A tryptophan in a loop, just past the end of a β-strand, marks this site on a HAD family hydrolase from Dermabacteraceae. The binder is an 83-residue minibinder. All structures and binding effects described here are computed, and none is measured.

Target: MPGVNSATDTLVSTREQLQEHLQPLRGQKLLIGLDVDGTLVDHDGAMTEPMRTALRRAATEQTVVISTGRSIGATLPIVRAAGITDGYAVCSNGAVTLRIHEDADDGWEVIDTRSFQPGHALATLREVAPDAHYAVELADGSFRATPGFQDASFGVQAIESDLDELMQLEAVRVVVHVPDLSPQEFSKVVAESGVHGVEYAIGWTAWLDMAAPGISKASALEQIREQLGIEQAHTLAVGDGFNDTEMLTWAGVGIAMGQAPQGVKDSADAVTASVYADGTVLVLEGVRD

Starting binder: MEEIIERIEEIAERMKETEDEEEIRELIKELILALGELIEALAEEYGEAEARVRVYPNEEGGVIYVEITLPDGSKESMTIRWR

Predicted complex (target, then binder):
């Protein structure tokens, strides 16, 4: 008896199967939500020339919204690579939405944020993990971090702060690195953090990423869809991670990358090739015409 | 190790059945702790292992995604939904 997903391992969809799912989107004005890491770029941050070409073309033909867990500073280079100068981007897993337009001072501005008060969780973490390193992302894309925090993925240098200062802030994201704990010790830290809406890893690394409850790439994309007057059936999403499952389910057509975990594939309508085989290119080309 | 896996499966089944929000919160904590025990046991047997976990509560209840990767590249995954 299949007690979890009873479907056998989901294989990469055939070209014909993929095209069948994409057919209803052709000829329509689309909103296309695209994940970055594992979807547009590989583990090394590389985007292939076919991917770059397809992305830029799609952005001229449709409303393409970069929809990522990255903060503003790390998202903007991808927006630029896509050639988007008038549009939107979703950062920090939906906690921050940008309007991209040349009239803004920097070519972009924040138009929506979803924040939370991290103080209680941080106070708890201080008790159970006194050697942890903390960073808080603010609504403007800036970071405040305790001494010893290092994470180049922010795209900007954090302003050094002590934990008491961090506890007073409104956060769109909190990142915790916990050195030198066993898997069981780190699991206790996560379990006692008292927050919902977390993503974490246990093993050779120990990190915890916190966000406000109910925030996802889907919730941000839905706001954009409504503003643009685009029908739900005319949305496309492509992603590869657990943080994409809401977006893939939300979209009129959701496509998982070939290397995605089975749980992510189960939330999609079809599965394209892996990021290493330009799977997103197949999807973007399939909605043309 | 089998005992830990059985406990994880029992927690997952209970989460699917209950509608008590306080029980759900306690079961999530128990799941997180059991995963830590499992990863430590796997690391002792295989040299290293990693779990990636996302806990996503929402207005309809929530979902947890778990993926465990062993050094040989094999993967096990679980999805748990509750109301």
């Amino acid at each position: 008896m299949p007690g979890v997903n009873s479907a056998t391992d989901t294989l990469v969809s055939t070209r014909e199967q993929l095209q069948e799912h994409l057919q209803p989107l052709r000829g329509q004005k689309l909103l296309i939500g695209l994940d970055v890491d594992g979807t547009l770029v590989d583990h090394d941050g590389a985007m292939t020339e076919p991917m770059r070409t397809a992305l830029r073309r799609a952005a001229t033909e449709q409303t393409v919204v970069i929809s990522t867990g990255r903060s503003i500073g790390a998202t903007l280079p991808i927006v630029r690579a896509a050639g988007i100068t008038d549009g939107y981007a979703v950062c920090s897993n939906g906690a921050v939405t940008l309007r991209i337009h040349e009239d803004a001072d920097d070519g972009w501005e924040v138009i929506d944020t979803r924040s939370f008060q991290p103080g209680h969780a941080l106070a708890t973490l201080r008790e159970v993990a006194p050697d942890a390193h903390y960073a808080v992302e603010l609504a403007d894309g800036s970071f405040r971090a305790t001494p010893g925090f290092q994470d180049a993925s922010f795209g900007v240098q954090a302003i050094e702060s002590d934990l008491d200062e961090l506890m007073q802030l409104e956060a769109v994201r909190v990142v915790v690195h916990v050195p030198d704990l066993s898997p069981q010790e780190f699991s206790k830290v996560v379990a006692e953090s008292g927050v919902h809406g977390v993503e974490y890893a246990i093993g050779w690394t120990a990190w915890l990423d916190m966000a406000a409850p109910g925030i996802s790439k889907a919730s941000a994309l839905e706001q954009i869809r409504e503003q643009l007057g685009i029908e739900q059936a005319h949305t496309l999403a492509v992603g590869d991670g657990f943080n994409d499952t809401e977006m893939l389910t939300w979209a009129g057509v959701g496509i998982a990358m070939g290397q995605a975990p089975q749980g992510v594939k189960d939330s999609a309508d079809a599965v394209t090739a892996s990021v290493y085989a330009d799977g997103t290119v197949l999807v973007l080309e399939g909605v043309r015409d | 190790m089998e005992e830990i896996i059985e406990r994880i499966e029992e927690i997952a089944e209970r989460m699917k059945e209950t509608e008590d929000e306080e029980e759900i919160r306690e079961l999530i904590k128990e799941l997180i702790l059991a995963l830590g025990e499992l990863i430590e046991a796997l690391a002792e047997e295989y040299g290293e292992a990693e779990a990636r976990v996302r806990v996503y509560p929402n207005e309809e209840g929530g979902v947890i995604y778990v993926e465990i990767t062993l050094p040989d590249g094999s993967k096990e995954s679980m999805t748990i939904r509750w109301r």

The binder's first strand pairs with target residues V198 to I202, ending near that tryptophan, W204. Its second helix lies against the target's P183 to A191, and its second strand meets F242. Below, residues numbered above 83 belong to the target, and the rest to the binder unless stated. Each mutant is built on and compared with the reference, the best design so far.

## Mutant 1

Problem: Rate E50I/V55W/Y56R/Y65N as a modification to binding.

Solution: Very harmful, by prediction. I50 and N65 lose the hydrogen bonds to target T205 and T245. R56 gains a salt bridge with E246 but leaves G214 and S216, while W55 packs against H196 instead of V198. The new contacts apparently cannot repay the losses.

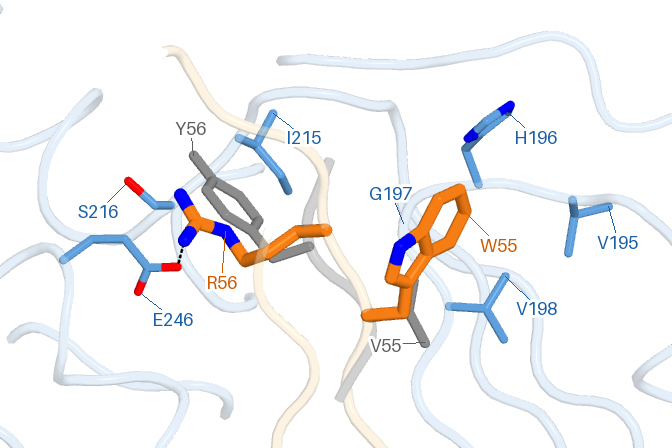
Y56R and V55W near target H196, V198 and E246, with old side chains gray, new ones orange and target residues blue. Only one of the repeated predictions is pictured each time, with dashes for its possible hydrogen bonds; the text goes by what most predictions agree on, which may be fewer bonds.

## Mutant 2

Problem: Does K16L/A49V/E50R/Y56N confer improved recognition of the target?

Solution: No, predicted recognition is far worse. No reliable bound arrangement emerges, so new contacts are unknown. Reversing the charge at 50, beside target T205, and removing the ring that lay against G214, S216 and E246 are plausible causes.

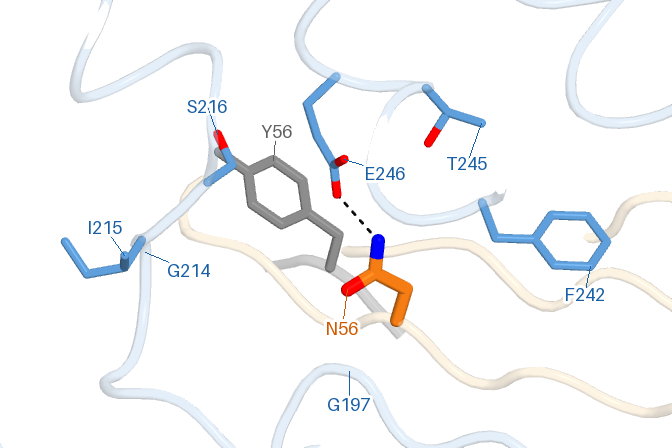
Y56N with target G214, S216 and E246.

## Mutant 3

Problem: Verdict on V55E/Y56H?

Solution: Beneficial, as computed. E55 keeps the backbone pairing with target V198 and reaches Y200, packing against it and forming a hydrogen bond that valine's side chain cannot make. The smaller H56 ring still rests on G214 and E246. Elsewhere, R54 gains a salt bridge with E199, though the helix loses hydrogen bonds to S187. The pair is carried forward as the new reference.

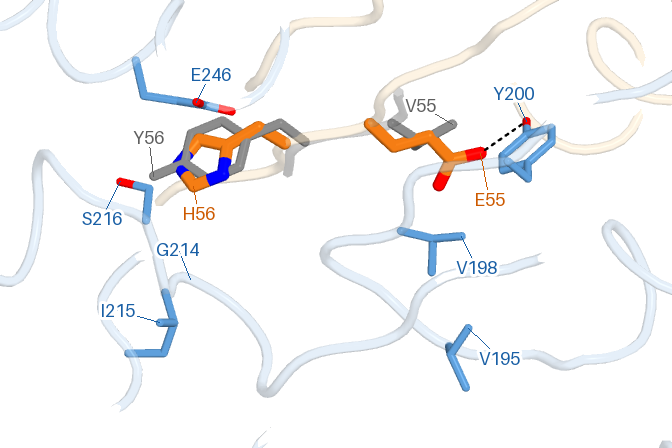
Y56H and V55E with target V198, Y200, G214 and E246.

## Mutant 4

Problem: How does E48F/A51E/R52T/R81M rate for binding?

Solution: Severely harmful in the prediction. The binder finds no dependable placement. T52 cannot reproduce arginine's salt bridge with target E199, and E51 puts a charge where the strand pairs with I202. Either may contribute.

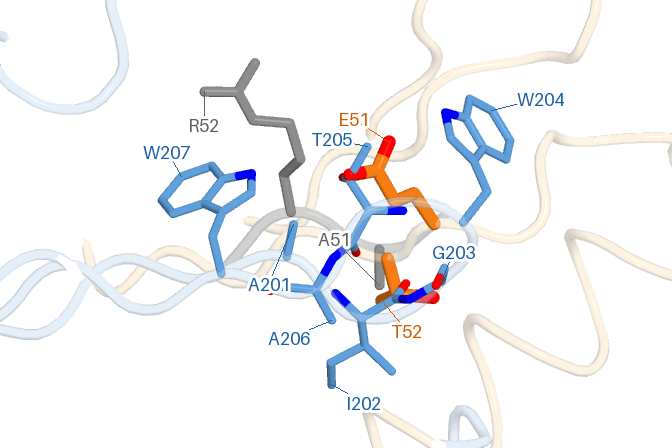
R52T and A51E, overlaid on the reference's pose, with target A201, I202 and W207.

## Mutant 5

Problem: Does A51I/R52Y improve recognition?

Solution: No, modelled recognition worsens greatly. I51 keeps the backbone bond to target I202. Y52 trades the E199 salt bridge for a hydrogen bond and packs against W207 and F242. However, E55 loses Y200 and R54 loses its bridge to E199. The added bulk may shift the strand, but either substitution could be responsible.

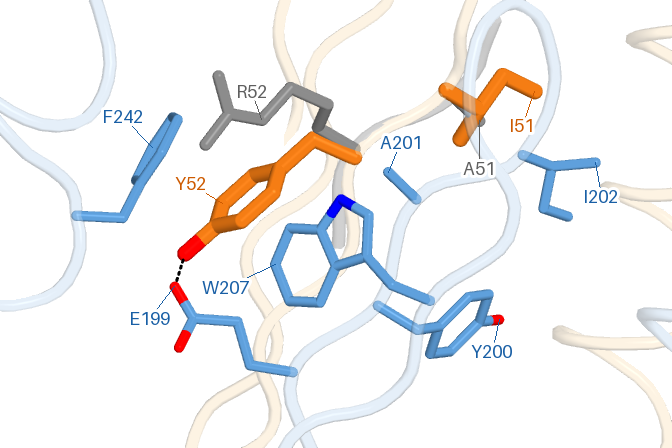
R52Y and A51I with target E199, I202, W207 and F242.

## Mutant 6

Problem: Verdict on K29M/E40D/A51P/P57V?

Solution: Strongly detrimental by prediction, with no credible docked structure. Proline lacks a backbone NH and fits poorly within a strand, so P51 could disrupt the pairing with target I202. The other substitutions also alter contact sites, at A191, Q184 and H196, so blame is uncertain.

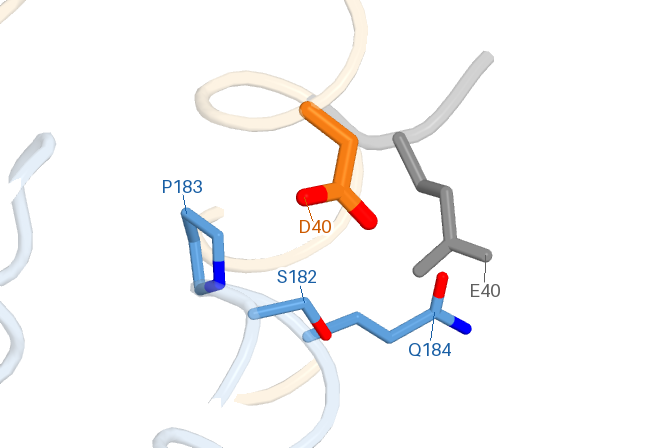
E40D with target S182, P183 and Q184.

## Mutant 7

Problem: Rate E48G/E67L for its effect on binding.

Solution: Neutral, most likely, in the model. G48 gives up most of the contact with target W204, suggesting that this packing matters little. L67 covers F242 and P261 just as glutamate did. The reference stays.

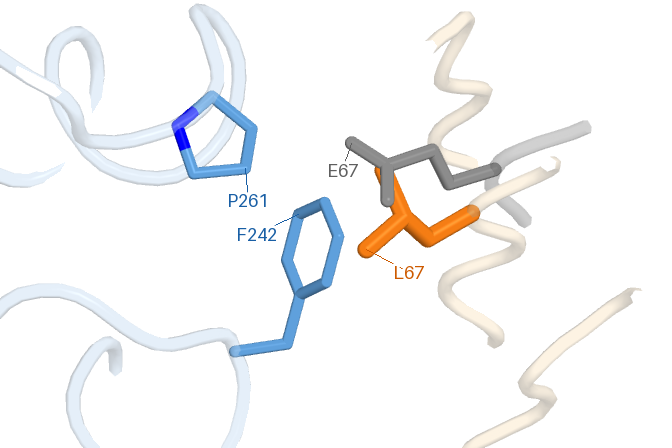
E67L with target F242 and P261.

## Mutant 8

Problem: Does R25F/R52Y/P57I/E67L confer better recognition?

Solution: Yes, predicted recognition improves. F25 packs against target H196, where arginine made no lasting contact. Y52 hydrogen-bonds to E199 and lies against W207 and F242, aromatic neighbors that suit its ring. I57 rests on G197, L67 keeps F242 and P261, and E55 adds a hydrogen bond to the G197 backbone.

No single substitution can take the credit, and all four enter the new reference. Since R52Y is accommodated here, A51I becomes the likelier culprit in mutant 5.

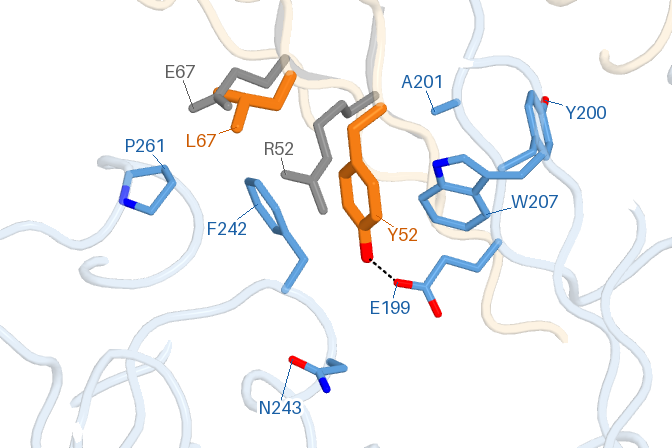
R52Y and E67L with target E199, W207, F242 and P261.

## Mutant 9

Problem: Verdict on G36N/E40Y/A49W/H56K?

Solution: Highly detrimental, as computed. N36 gains target S187, W49 gains P183 and the I202 to W204 stretch, and K56 bonds to the I215 backbone. But Y40 loses the hydrogen bonds to Q184, and I32, E37 and I39 all shed packing. Larger side chains may be prying the helix away.

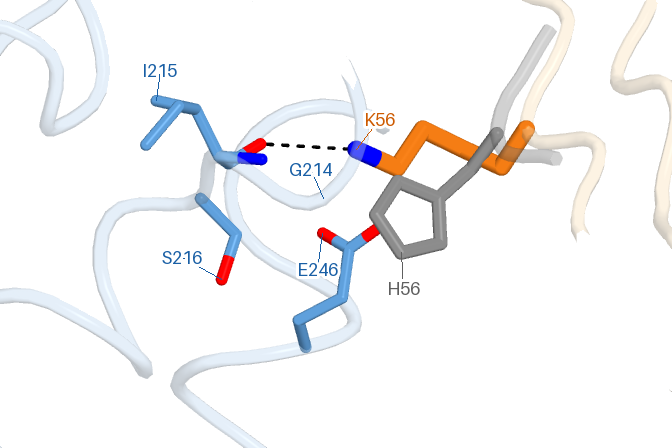
H56K with target G214, I215 and E246.

## Mutant 10

Problem: Rate N58P/S77T as a change to binding.

Solution: Predicted to be about neutral. P58 only grazes target G214, and T77 only brushes the region around P261. E55 loses Y200 without evident cost, so that contact may be dispensable here. The reference stays.

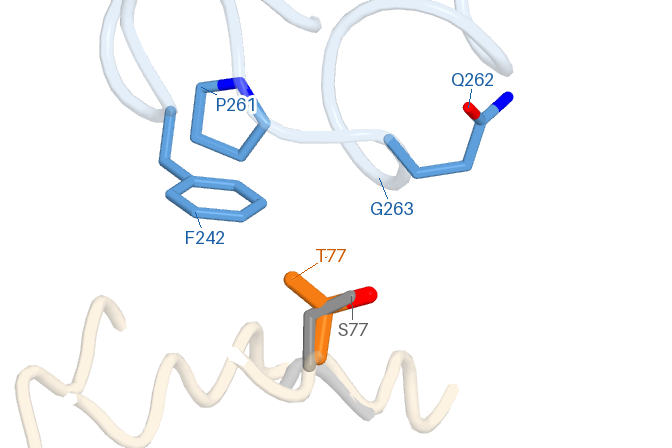
S77T with target F242, P261, Q262 and G263.

## Mutant 11

Problem: Does F25I/K29R/A49Q/L67K improve recognition of the target?

Solution: No, computed recognition worsens. I25 still meets target H196, R29 packs against A191, and Q49 remains peripheral. The clearest loss is at 67, where lysine leaves F242 and P261, a nonpolar patch that both leucine and glutamate cover. E50 also loses its bond to the T205 backbone.

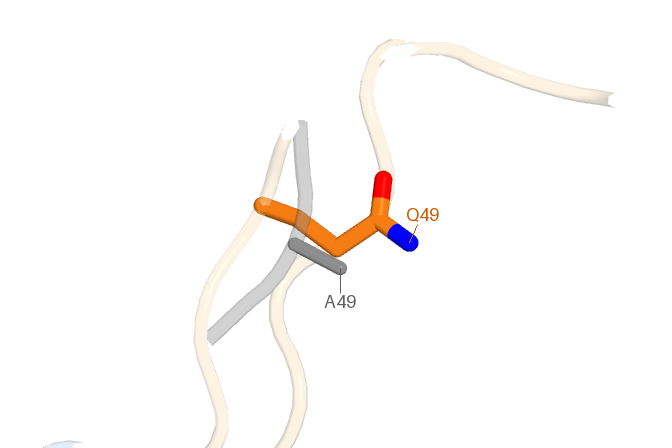
A49Q, with no target residue near enough to draw.

## Mutant 12

Problem: Verdict on I39F/E40D?

Solution: Very detrimental, by prediction. The local contacts do not explain it: F39 adds target I202, and D40 keeps the hydrogen bonds to Q184. Farther off, I32 loses Y200, and E50 loses A201 and the T205 backbone. A bulkier side chain beside a shorter one may reseat the binder.

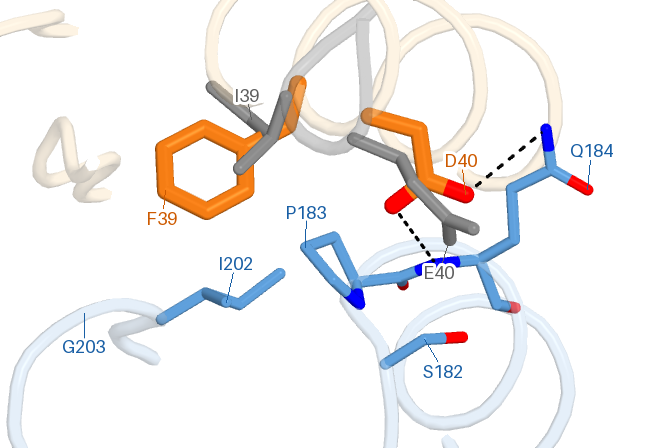
E40D and I39F with target P183, Q184 and I202.

## Mutant 13

Problem: How does E48S/S77Q rate for binding?

Solution: Neutral, the model suggests. S48 still touches target W204. Q77 reaches the backbone of Q262 and G263 with hydrogen bonds, while L67 loses P261. Bonds at the rim may gain little over bonds to water. The reference stays.

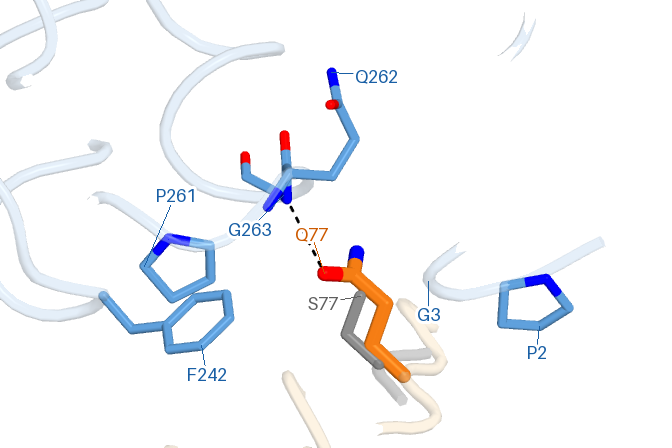
S77Q with target P261, Q262 and G263.

## Mutant 14

Problem: Does Y52R/V53I/E55V/L67E confer improved recognition?

Solution: No, recognition is expected to worsen. R52 regains the salt bridge with target E199 but leaves F242. V55 retains only the backbone pairing with V198, losing G197 and Y200. I53 adds packing on I202 and E67 keeps its contacts, so the losses at 52 and 55 are the likelier explanation.

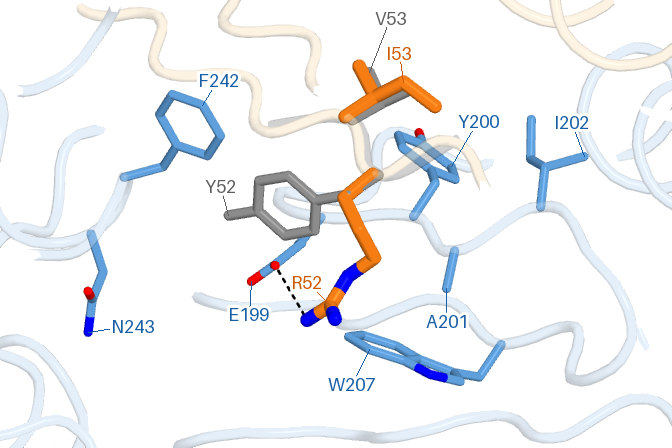
Y52R and V53I with target E199, Y200, I202 and F242.

## Mutant 15

Problem: Verdict on E37D/K75P?

Solution: Neutral, as computed. D37 forms a hydrogen bond to target Q184 as E40 loses its own, which may be an even exchange. P75 gives up only a faint contact with the target's V4. The reference stays.

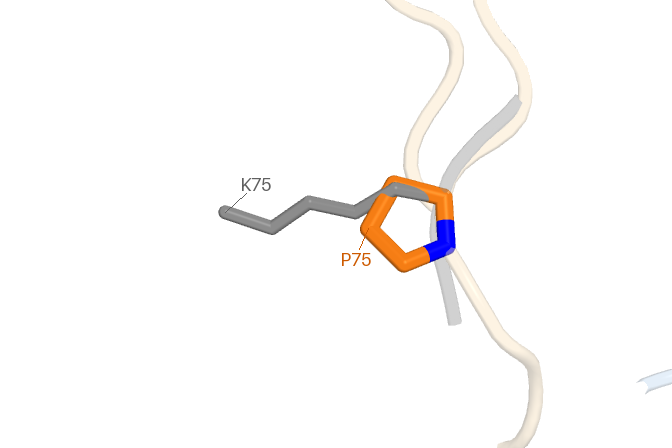
K75P, with no target residue within drawing range.

## Mutant 16

Problem: Rate E37Y/E48I/E55L/I57H as a modification to binding.

Solution: Predicted to be very harmful. Y37 and I48 keep their partners, target Q184 and W204. L55, like valine, holds only the backbone pairing with V198, and H57 leaves G197 for a backbone bond with G214. E50 also loses A201 and the T205 backbone. Letting go of G197 and Y200 together plausibly contributes.

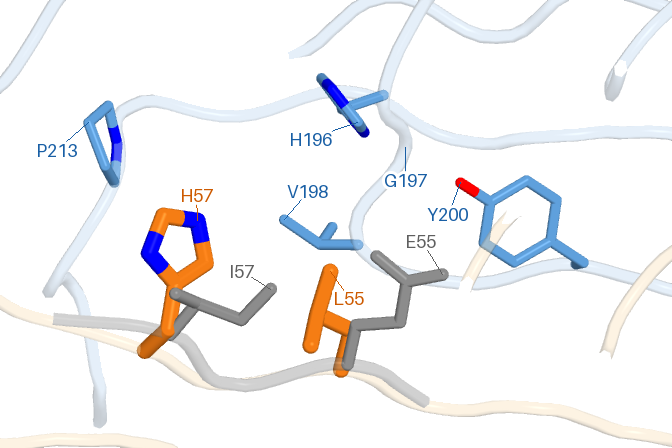
E55L and I57H with target G197, V198 and Y200.

## What the target favors

The best design is mutant 8, which carries R25F/R52Y/V55E/Y56H/P57I/E67L. It is predicted to bind far better than the start, with a confidently modelled interface.

Final binder: MEEIIERIEEIAERMKETEDEEEIFELIKELILALGELIEALAEEYGEAEAYVREHINEEGGVIYVLITLPDGSKESMTIRWR

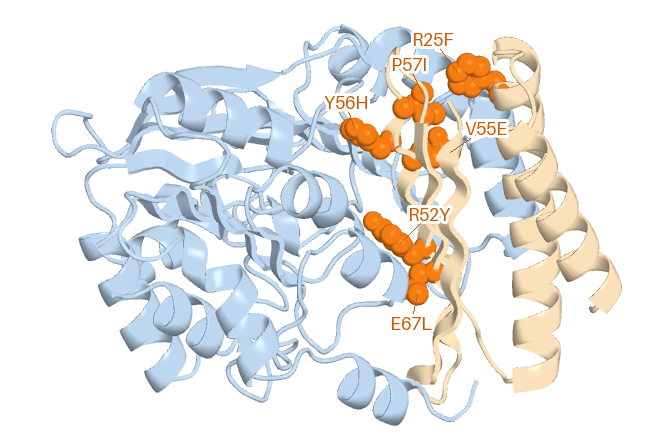
The final complex, with the target pale blue, the binder pale orange and side chains that differ from the start as orange spheres.

The predictions favor a binder strand whose positions 51, 53 and 55 pair with the backbone of target I202, Y200 and V198. Along it, they favor glutamate at 50 for T205, a small alanine at 51, tyrosine at 52 against W207 and F242, and arginine at 54 for E246. Glutamate at 55 reaches G197 and Y200, with a ring at 56 beside G214. Around the strand, the favored design has nonpolar F25 and I57 at H196 and G197, and Y65 and L67 on F242. Its helix packs I32, L33 and I39 against the target and offers E40 to Q184.

The predictions disfavor larger residues at 51, nonpolar ones at 55, lysine at 67 and added bulk at 36, 39 or 40, though each was tested only alongside other substitutions. Positions 48, 58, 75 and 77 appear tolerant, with no predicted gain from the substitutions tried.